Mutations in a minibinder against a Paenibacillus HicB-like antitoxin

The binder covers a surface made of β-strands and a neighbouring helix, where hydrophobic side chains lie among acidic and other polar groups. This surface belongs to the target, a Paenibacillus protein containing a HicB-like antitoxin domain. All structures and binding effects described here are computed predictions, and none has been measured.

Target sequence: MLAAPLNTTNFLKGMMIMTALKLQILFEEDKAEGNVSAYIPVFRLGVLGDTLEEARANAIDLVQAELEIAKQQGRAIPKDTAIIETICFDDVVAQK

Starting binder, 82 residues: GVKVYPWRLGGERFVTVRVTVTLPDGSVRMANAQFAADITDREAVIREFRAALFPDMPITPELERLLEELAEEILAEIRRKQ

In the starting model, the binder's first strand and the following loop meet target Glu28, Asp30, Ser37, Tyr39 and the segment from Leu45 to Val47. Its second and third strands reach from that segment to the target helix. Each design is made from, and compared with, the best design so far, called the baseline.

Design 1. With R8I, the binder is predicted to hold the target less firmly. Binder Arg8, on the first strand, forms a salt bridge with target Asp30 and a backbone hydrogen bond to target Ser37. Isoleucine keeps the backbone bond but has no polar group to offer the carboxylate, which probably accounts for the loss. Arg8 is retained.

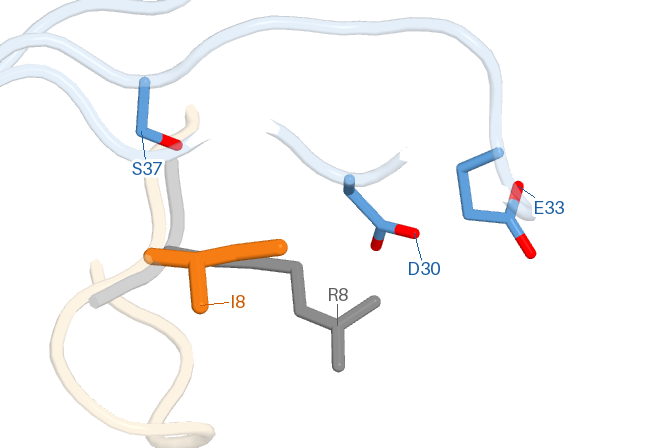
R8I beside target Asp30, Glu33 and Ser37, with the old side chain in gray, the new one in orange and target residues in blue. Here and below, any dashes link polar atoms that lie close in one sampled model; the description keeps to bonds found in a majority of the models.

Design 2. If G10R is applied, binding is expected to go down. Binder Gly10 lies in the loop after the first strand and hydrogen-bonds through its backbone to target Glu28. Arginine makes the same bond, so the contacts do not explain the result. The loop may prefer a backbone shape that glycine adopts more easily. The starting binder remains the baseline.

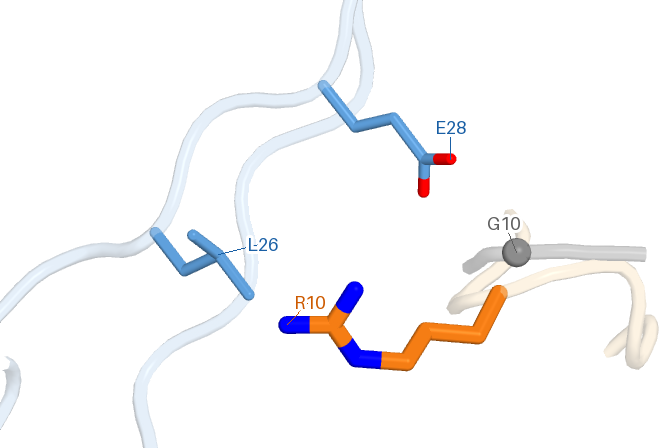
G10R with target Leu26 and Glu28.

Design 3. W7F probably leaves the binder binding more tightly, according to the prediction. Binder Trp7, on the first strand, rests against target Tyr39, Leu45, Gly46 and Val47. Phenylalanine covers the same residues, and binder Gly11 gains a backbone hydrogen bond to target Glu28. The smaller ring may fit this largely nonpolar patch more comfortably. W7F enters the baseline.

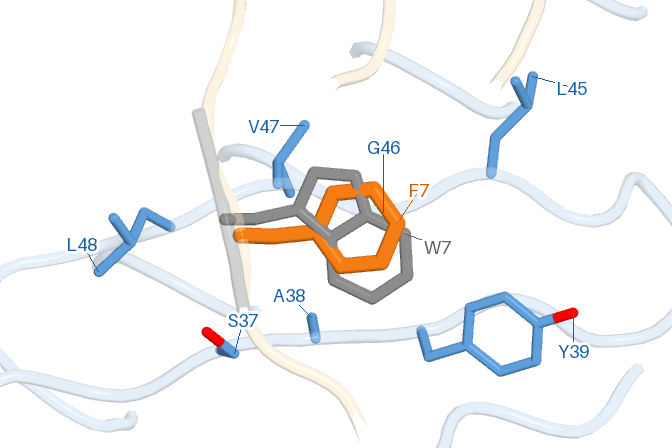
W7F among target Tyr39, Leu45, Gly46, Val47 and their neighbours.

Design 4. With L9Q, the modelled hold on the target is weaker. Leucine and glutamine at this first-strand position both lie against target Tyr39, and the mutant adds a contact between binder Tyr5 and target Val47. The likely difference is chemical, since a polar amide is costlier to withdraw from water than a hydrocarbon side chain. Leu9 stays.

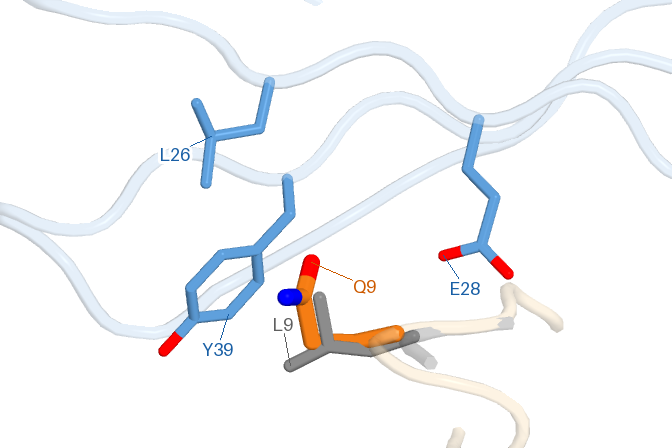
L9Q near target Leu26, Glu28 and Tyr39.

Design 5. If R18M is introduced, predicted binding falls. Binder Arg18, on the second strand, pairs with target Asp61 in the starting model, but in the current baseline it only grazes target Leu62 and Ala65. Methionine does likewise, while binder Asn32 gains packing against target Glu66. These contacts give no clear cause, although losing a positive charge near an acidic helix may matter. The baseline is unchanged.

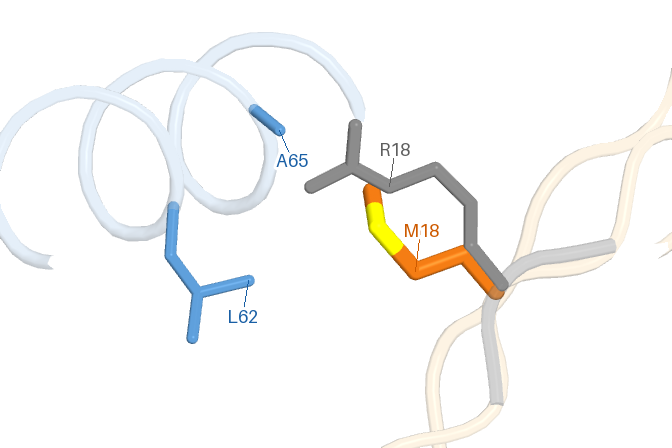
R18M beside target Leu62 and Ala65.

Design 6. Y5M is likely to tighten binding, as computed. Binder Tyr5, on the first strand, makes only glancing contact with target Gly46 and Val47, whereas methionine settles against Val47. A flexible, nonpolar chain can plausibly adapt to the valine where a rigid ring cannot. The baseline becomes Y5M+W7F.

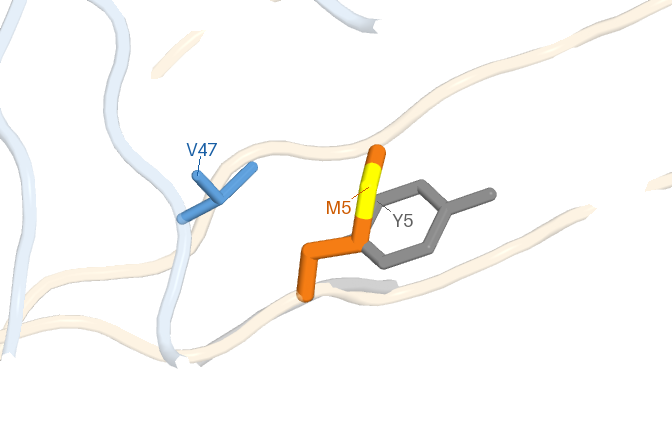
Y5M next to target Val47.

Design 7. With N32Q, the binder is predicted to grip the target more firmly. Binder Asn32, on the third strand, contacts target Leu45 and hydrogen-bonds to target Glu66. Glutamine preserves these interactions and adds a hydrogen bond to the backbone of target Leu62, presumably because its extra methylene extends the amide's reach. Elsewhere, binder Met5 now meets Leu62 and binder Arg18 regains its salt bridge with target Asp61, while binder Gly11 loses its bond to target Glu28. The baseline becomes Y5M+W7F+N32Q.

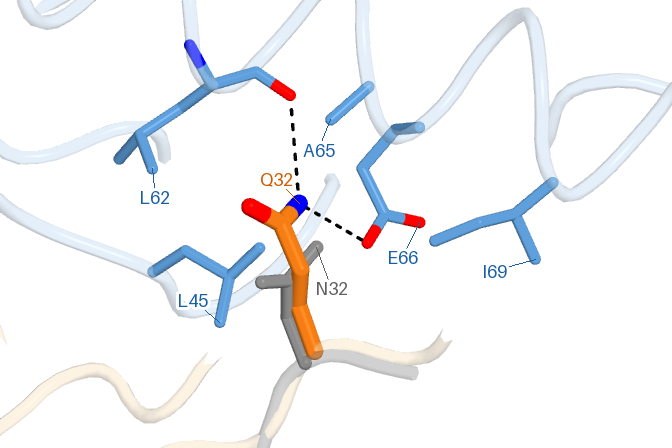
N32Q with target Leu45, Leu62, Ala65, Glu66 and Ile69.

Design 8. If R65A is applied, binding is expected to stay about flat. Binder position 65 lies on the second helix, and neither arginine nor alanine there makes a lasting contact with the target. The charge and length of this side chain seem to contribute little to the interface. The mutation is not carried forward.

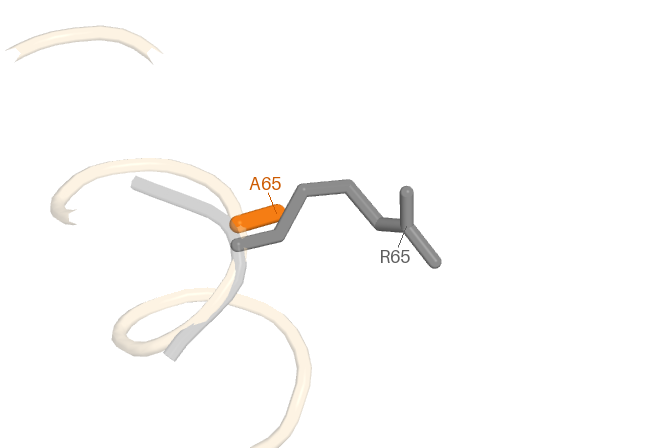
R65A on the binder, with no target residue close enough to be drawn.

Design 9. D56G probably leaves modelled binding about as tight as before. Binder Asp56 sits in a loop and has no consistent partner on the target, and the same holds for glycine. A backbone hydrogen bond appears between binder Val28 and target Gln72 without evident benefit. The baseline keeps Asp56.

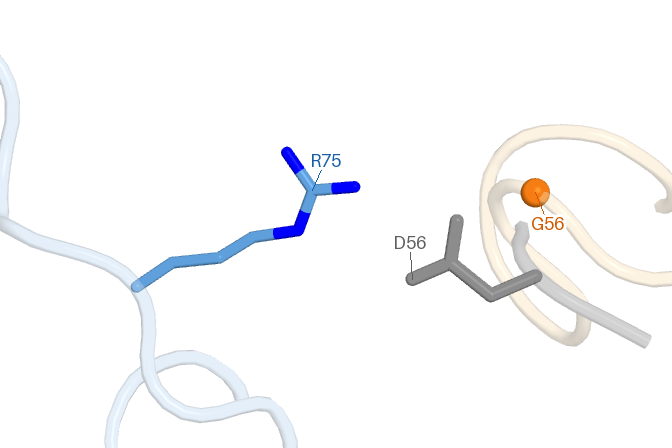
D56G in the vicinity of target Arg75.

Design 10. With F7I, the predicted hold on the target is far weaker. In the baseline, binder Phe7 lies against target Tyr39, Gly46 and Val47. Isoleucine keeps Gly46 and Val47 but exchanges Tyr39 for target Ser37, and binder Met5 loses its contact with Val47. Binder Gln34 gains a contact with target Leu45 and a hydrogen bond to the Gly46 backbone, which do not compensate. A side chain that branches close to the backbone appears to be a poor substitute for a flat ring here. Phe7 is retained.

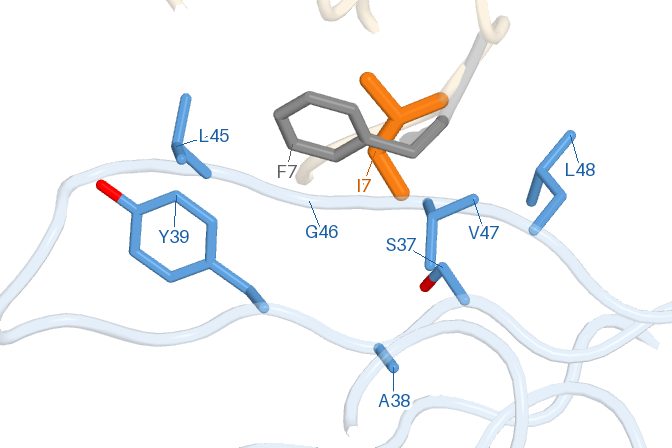
F7I among target Ser37, Tyr39, Gly46, Val47 and adjacent residues.

Design 11. If T16N is introduced, computed binding drops sharply. Binder Thr16, on the second strand, touches target Leu45 and hydrogen-bonds to the backbone of target Gly46. Asparagine keeps the Leu45 contact but loses the bond, and binder Met5 separates from target Leu62. New contacts from binder Arg18, Met30 and Gln32 to the target helix do not offset this. The short threonine side chain probably places its hydroxyl where the longer amide cannot substitute. Thr16 stays.

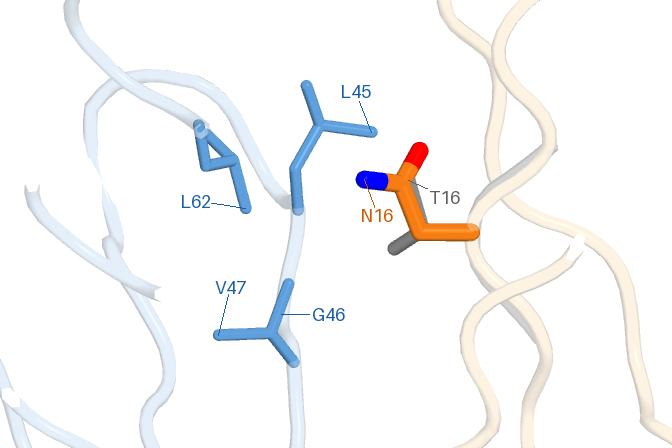
T16N with target Leu45, Gly46, Val47 and Leu62.

Design 12. F7L is expected to leave the binder less tightly bound. Leucine maintains contact with target Gly46 and Val47 but not Tyr39, and binder Thr16 loses its packing against target Leu45. Binder Gln34 makes the same gains as with F7I. The penalty is milder than for isoleucine, yet both aliphatic residues give up Tyr39, which suggests that an aromatic ring is valuable for reaching it. The baseline is unchanged.

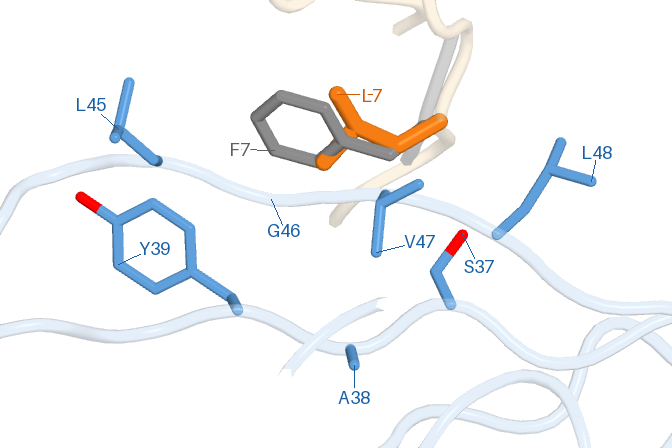
F7L beside target Tyr39, Leu45, Gly46, Val47 and nearby residues.

Design 13. With R18G, the binder holds the target much less firmly in the prediction. The salt bridge from binder Arg18 to target Asp61 disappears, and glycine makes no stable contact in its place. Binder Met5 and Gln32 also lose their interactions with target Leu62, although Gln32 gains target Ile69 and binder Gly11 bonds again to target Glu28. Besides removing the charge, glycine may loosen the second strand and so disturb its neighbours. Arg18 is retained.

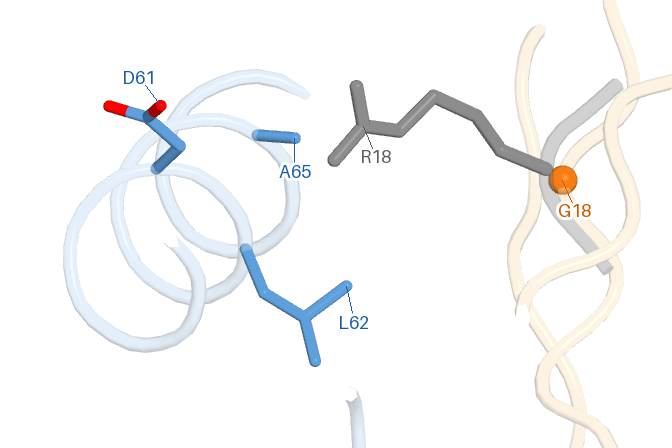
R18G opposite target Asp61, Leu62 and Ala65.

Design 14. If R18Q is applied, binding is predicted to decline. Glutamine gives up the salt bridge with target Asp61 and merely brushes target Ala65. Together with the methionine and glycine results, this suggests that a long neutral side chain limits the damage but cannot replace a positive charge facing the acidic helix. The baseline again keeps Arg18.

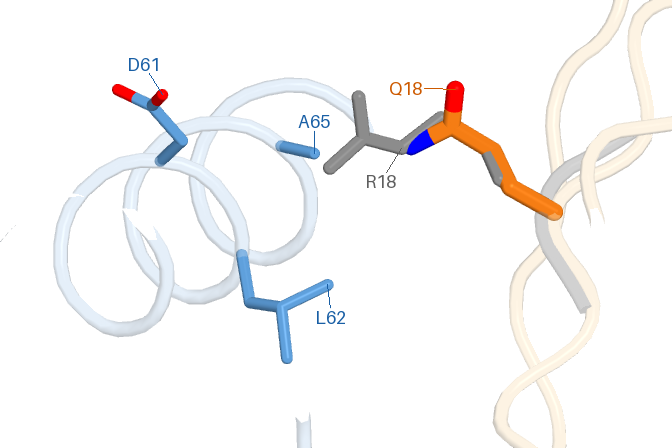
R18Q with target Asp61, Leu62 and Ala65.

Design 15. A33F probably leaves computed affinity much the same. Binder Ala33, on the third strand, has only marginal contact with target Leu45, and the larger phenylalanine adds nothing to it. Binder Met30 gains a backbone hydrogen bond to target Gln72, and binder Gln32 moves against target Glu66 and Ile69, while binder Ala52 loses its backbone bond to target Gln73. Because side chains alternate along a strand, this one may point away from the interface. The mutation is not kept.

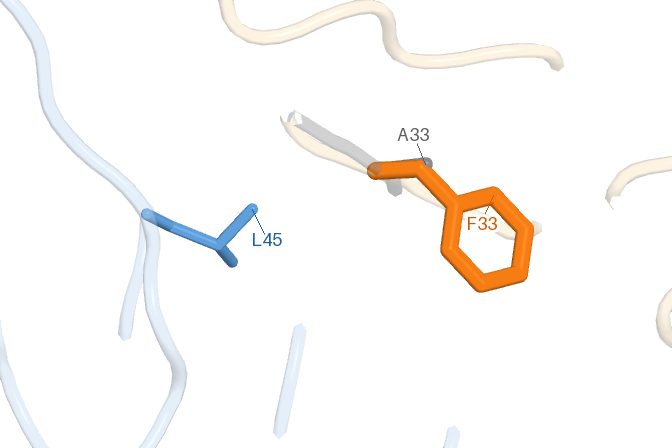
A33F near target Leu45.

Design 16. With R29N, the binder is modelled as holding the target about as firmly. Binder Arg29, on the third strand, skims target Gln72, and asparagine makes fuller contact with it. Binder Met30 gains a backbone bond to Gln72 and binder Gln32 meets target Ile69, but the bond from binder Ala52 to target Gln73 is lost. Contacts at this end of the target helix seem to be exchangeable with little net effect. The baseline stands.

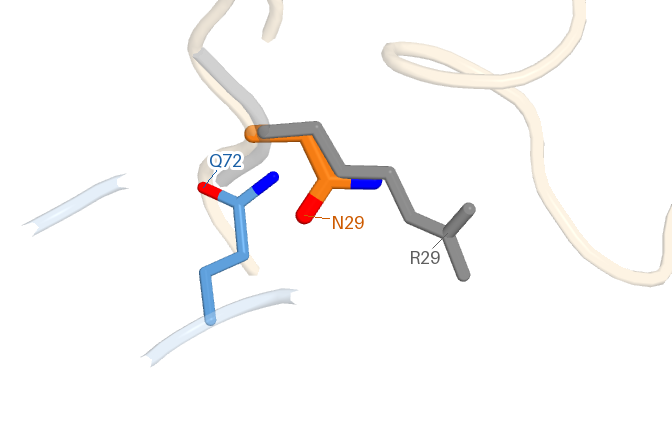
R29N next to target Gln72.

Design 17. If Q32K is introduced, predicted binding falls steeply. Binder Gln32 lies against target Leu45 and hydrogen-bonds to target Glu66 and the Leu62 backbone. The lysine mutant cannot be placed reliably on the target, so its contacts are unknown. Although lysine could in principle pair with Glu66, the site may need a neutral amide of suitable length, partly shielded among nonpolar residues. Gln32 is retained.

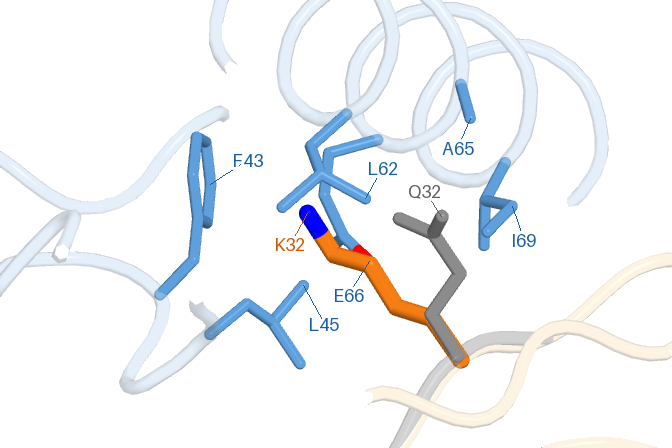
Q32K laid onto the earlier design's pose, with target Phe43, Leu45, Leu62, Ala65, Glu66 and Ile69.

Design 18. M5G is expected to leave the binder far less tightly bound. Binder Met5 spans target Val47 and Leu62, bridging the strand and helix portions of the site. Glycine has only a faint contact with target Gly46, and binder Thr16 no longer rests on target Leu45. The loss of nonpolar coverage is the likely cause, perhaps compounded by a more flexible first strand. Met5 stays.

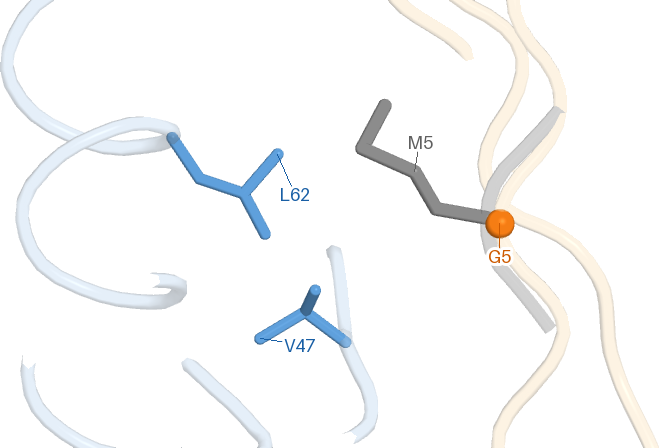
M5G with target Val47 and Leu62.

Design 19. With R8Q, the predicted hold on the target is about as firm as the baseline's. Glutamine replaces the salt bridge to target Asp30 with a hydrogen bond and keeps the backbone bond to target Ser37. Binder Val28 also gains a backbone bond to target Gln72. Set beside R8I, which was made on an earlier baseline, this suggests that Asp30 needs a polar partner but not necessarily a charged one. The mutation is not carried forward.

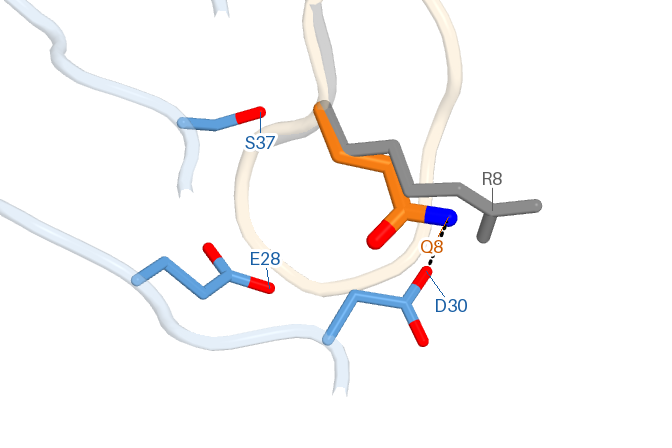
R8Q beside target Glu28, Asp30 and Ser37.

The best design overall is Y5M+W7F+N32Q, from design 7. It is predicted to bind far better than the starting binder, and its interface is modelled with confidence.

Final sequence: GVKVMPFRLGGERFVTVRVTVTLPDGSVRMAQAQFAADITDREAVIREFRAALFPDMPITPELERLLEELAEEILAEIRRKQ

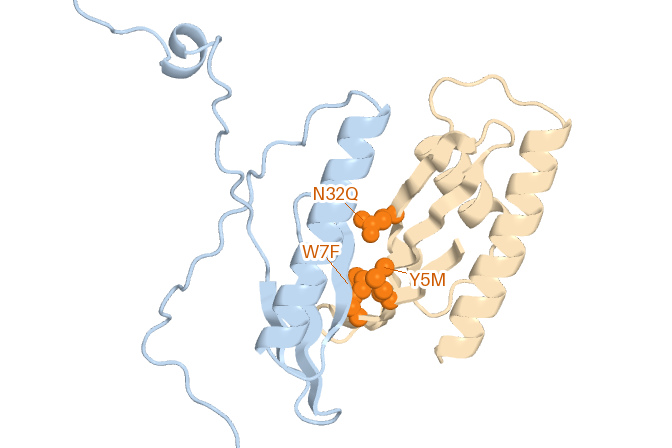
The whole final complex, with the target in pale blue, the binder in pale orange and the side chains changed by Y5M+W7F+N32Q as orange spheres.

The predictions favor a binder that covers the target's nonpolar residues with closely fitting side chains from its first strand. Binder position 7 does best with phenylalanine against target Tyr39, Gly46 and Val47, ahead of both tryptophan and the aliphatic residues tried. Position 5 favors methionine, which reaches target Val47 and Leu62, and position 9 favors leucine over glutamine beside target Tyr39.

Around this patch, the predictions favor polar groups of the appropriate reach: threonine at binder position 16 for the target Gly46 backbone, arginine at 18 for target Asp61, and glutamine at 32 for target Glu66 and the Leu62 backbone. Position 8 accepts arginine or glutamine opposite target Asp30. The final model also has backbone hydrogen bonds from binder Pro6, Arg8, Gly10 and Ala52 to target Leu48, Ser37, Glu28 and Gln73, respectively, and binder Met30 lies against target Ala65 and Ile69.

The substitutions with the largest predicted cost, and so the ones most to avoid, are glycine at binder position 5 or 18, isoleucine at 7, asparagine at 16 and lysine at 32. Isoleucine at 8, arginine at 10 and methionine or glutamine at 18 are also disfavored. The mutations tried at binder positions 29, 33, 56 and 65, at the margin of the interface or outside it, leave predicted binding essentially unchanged.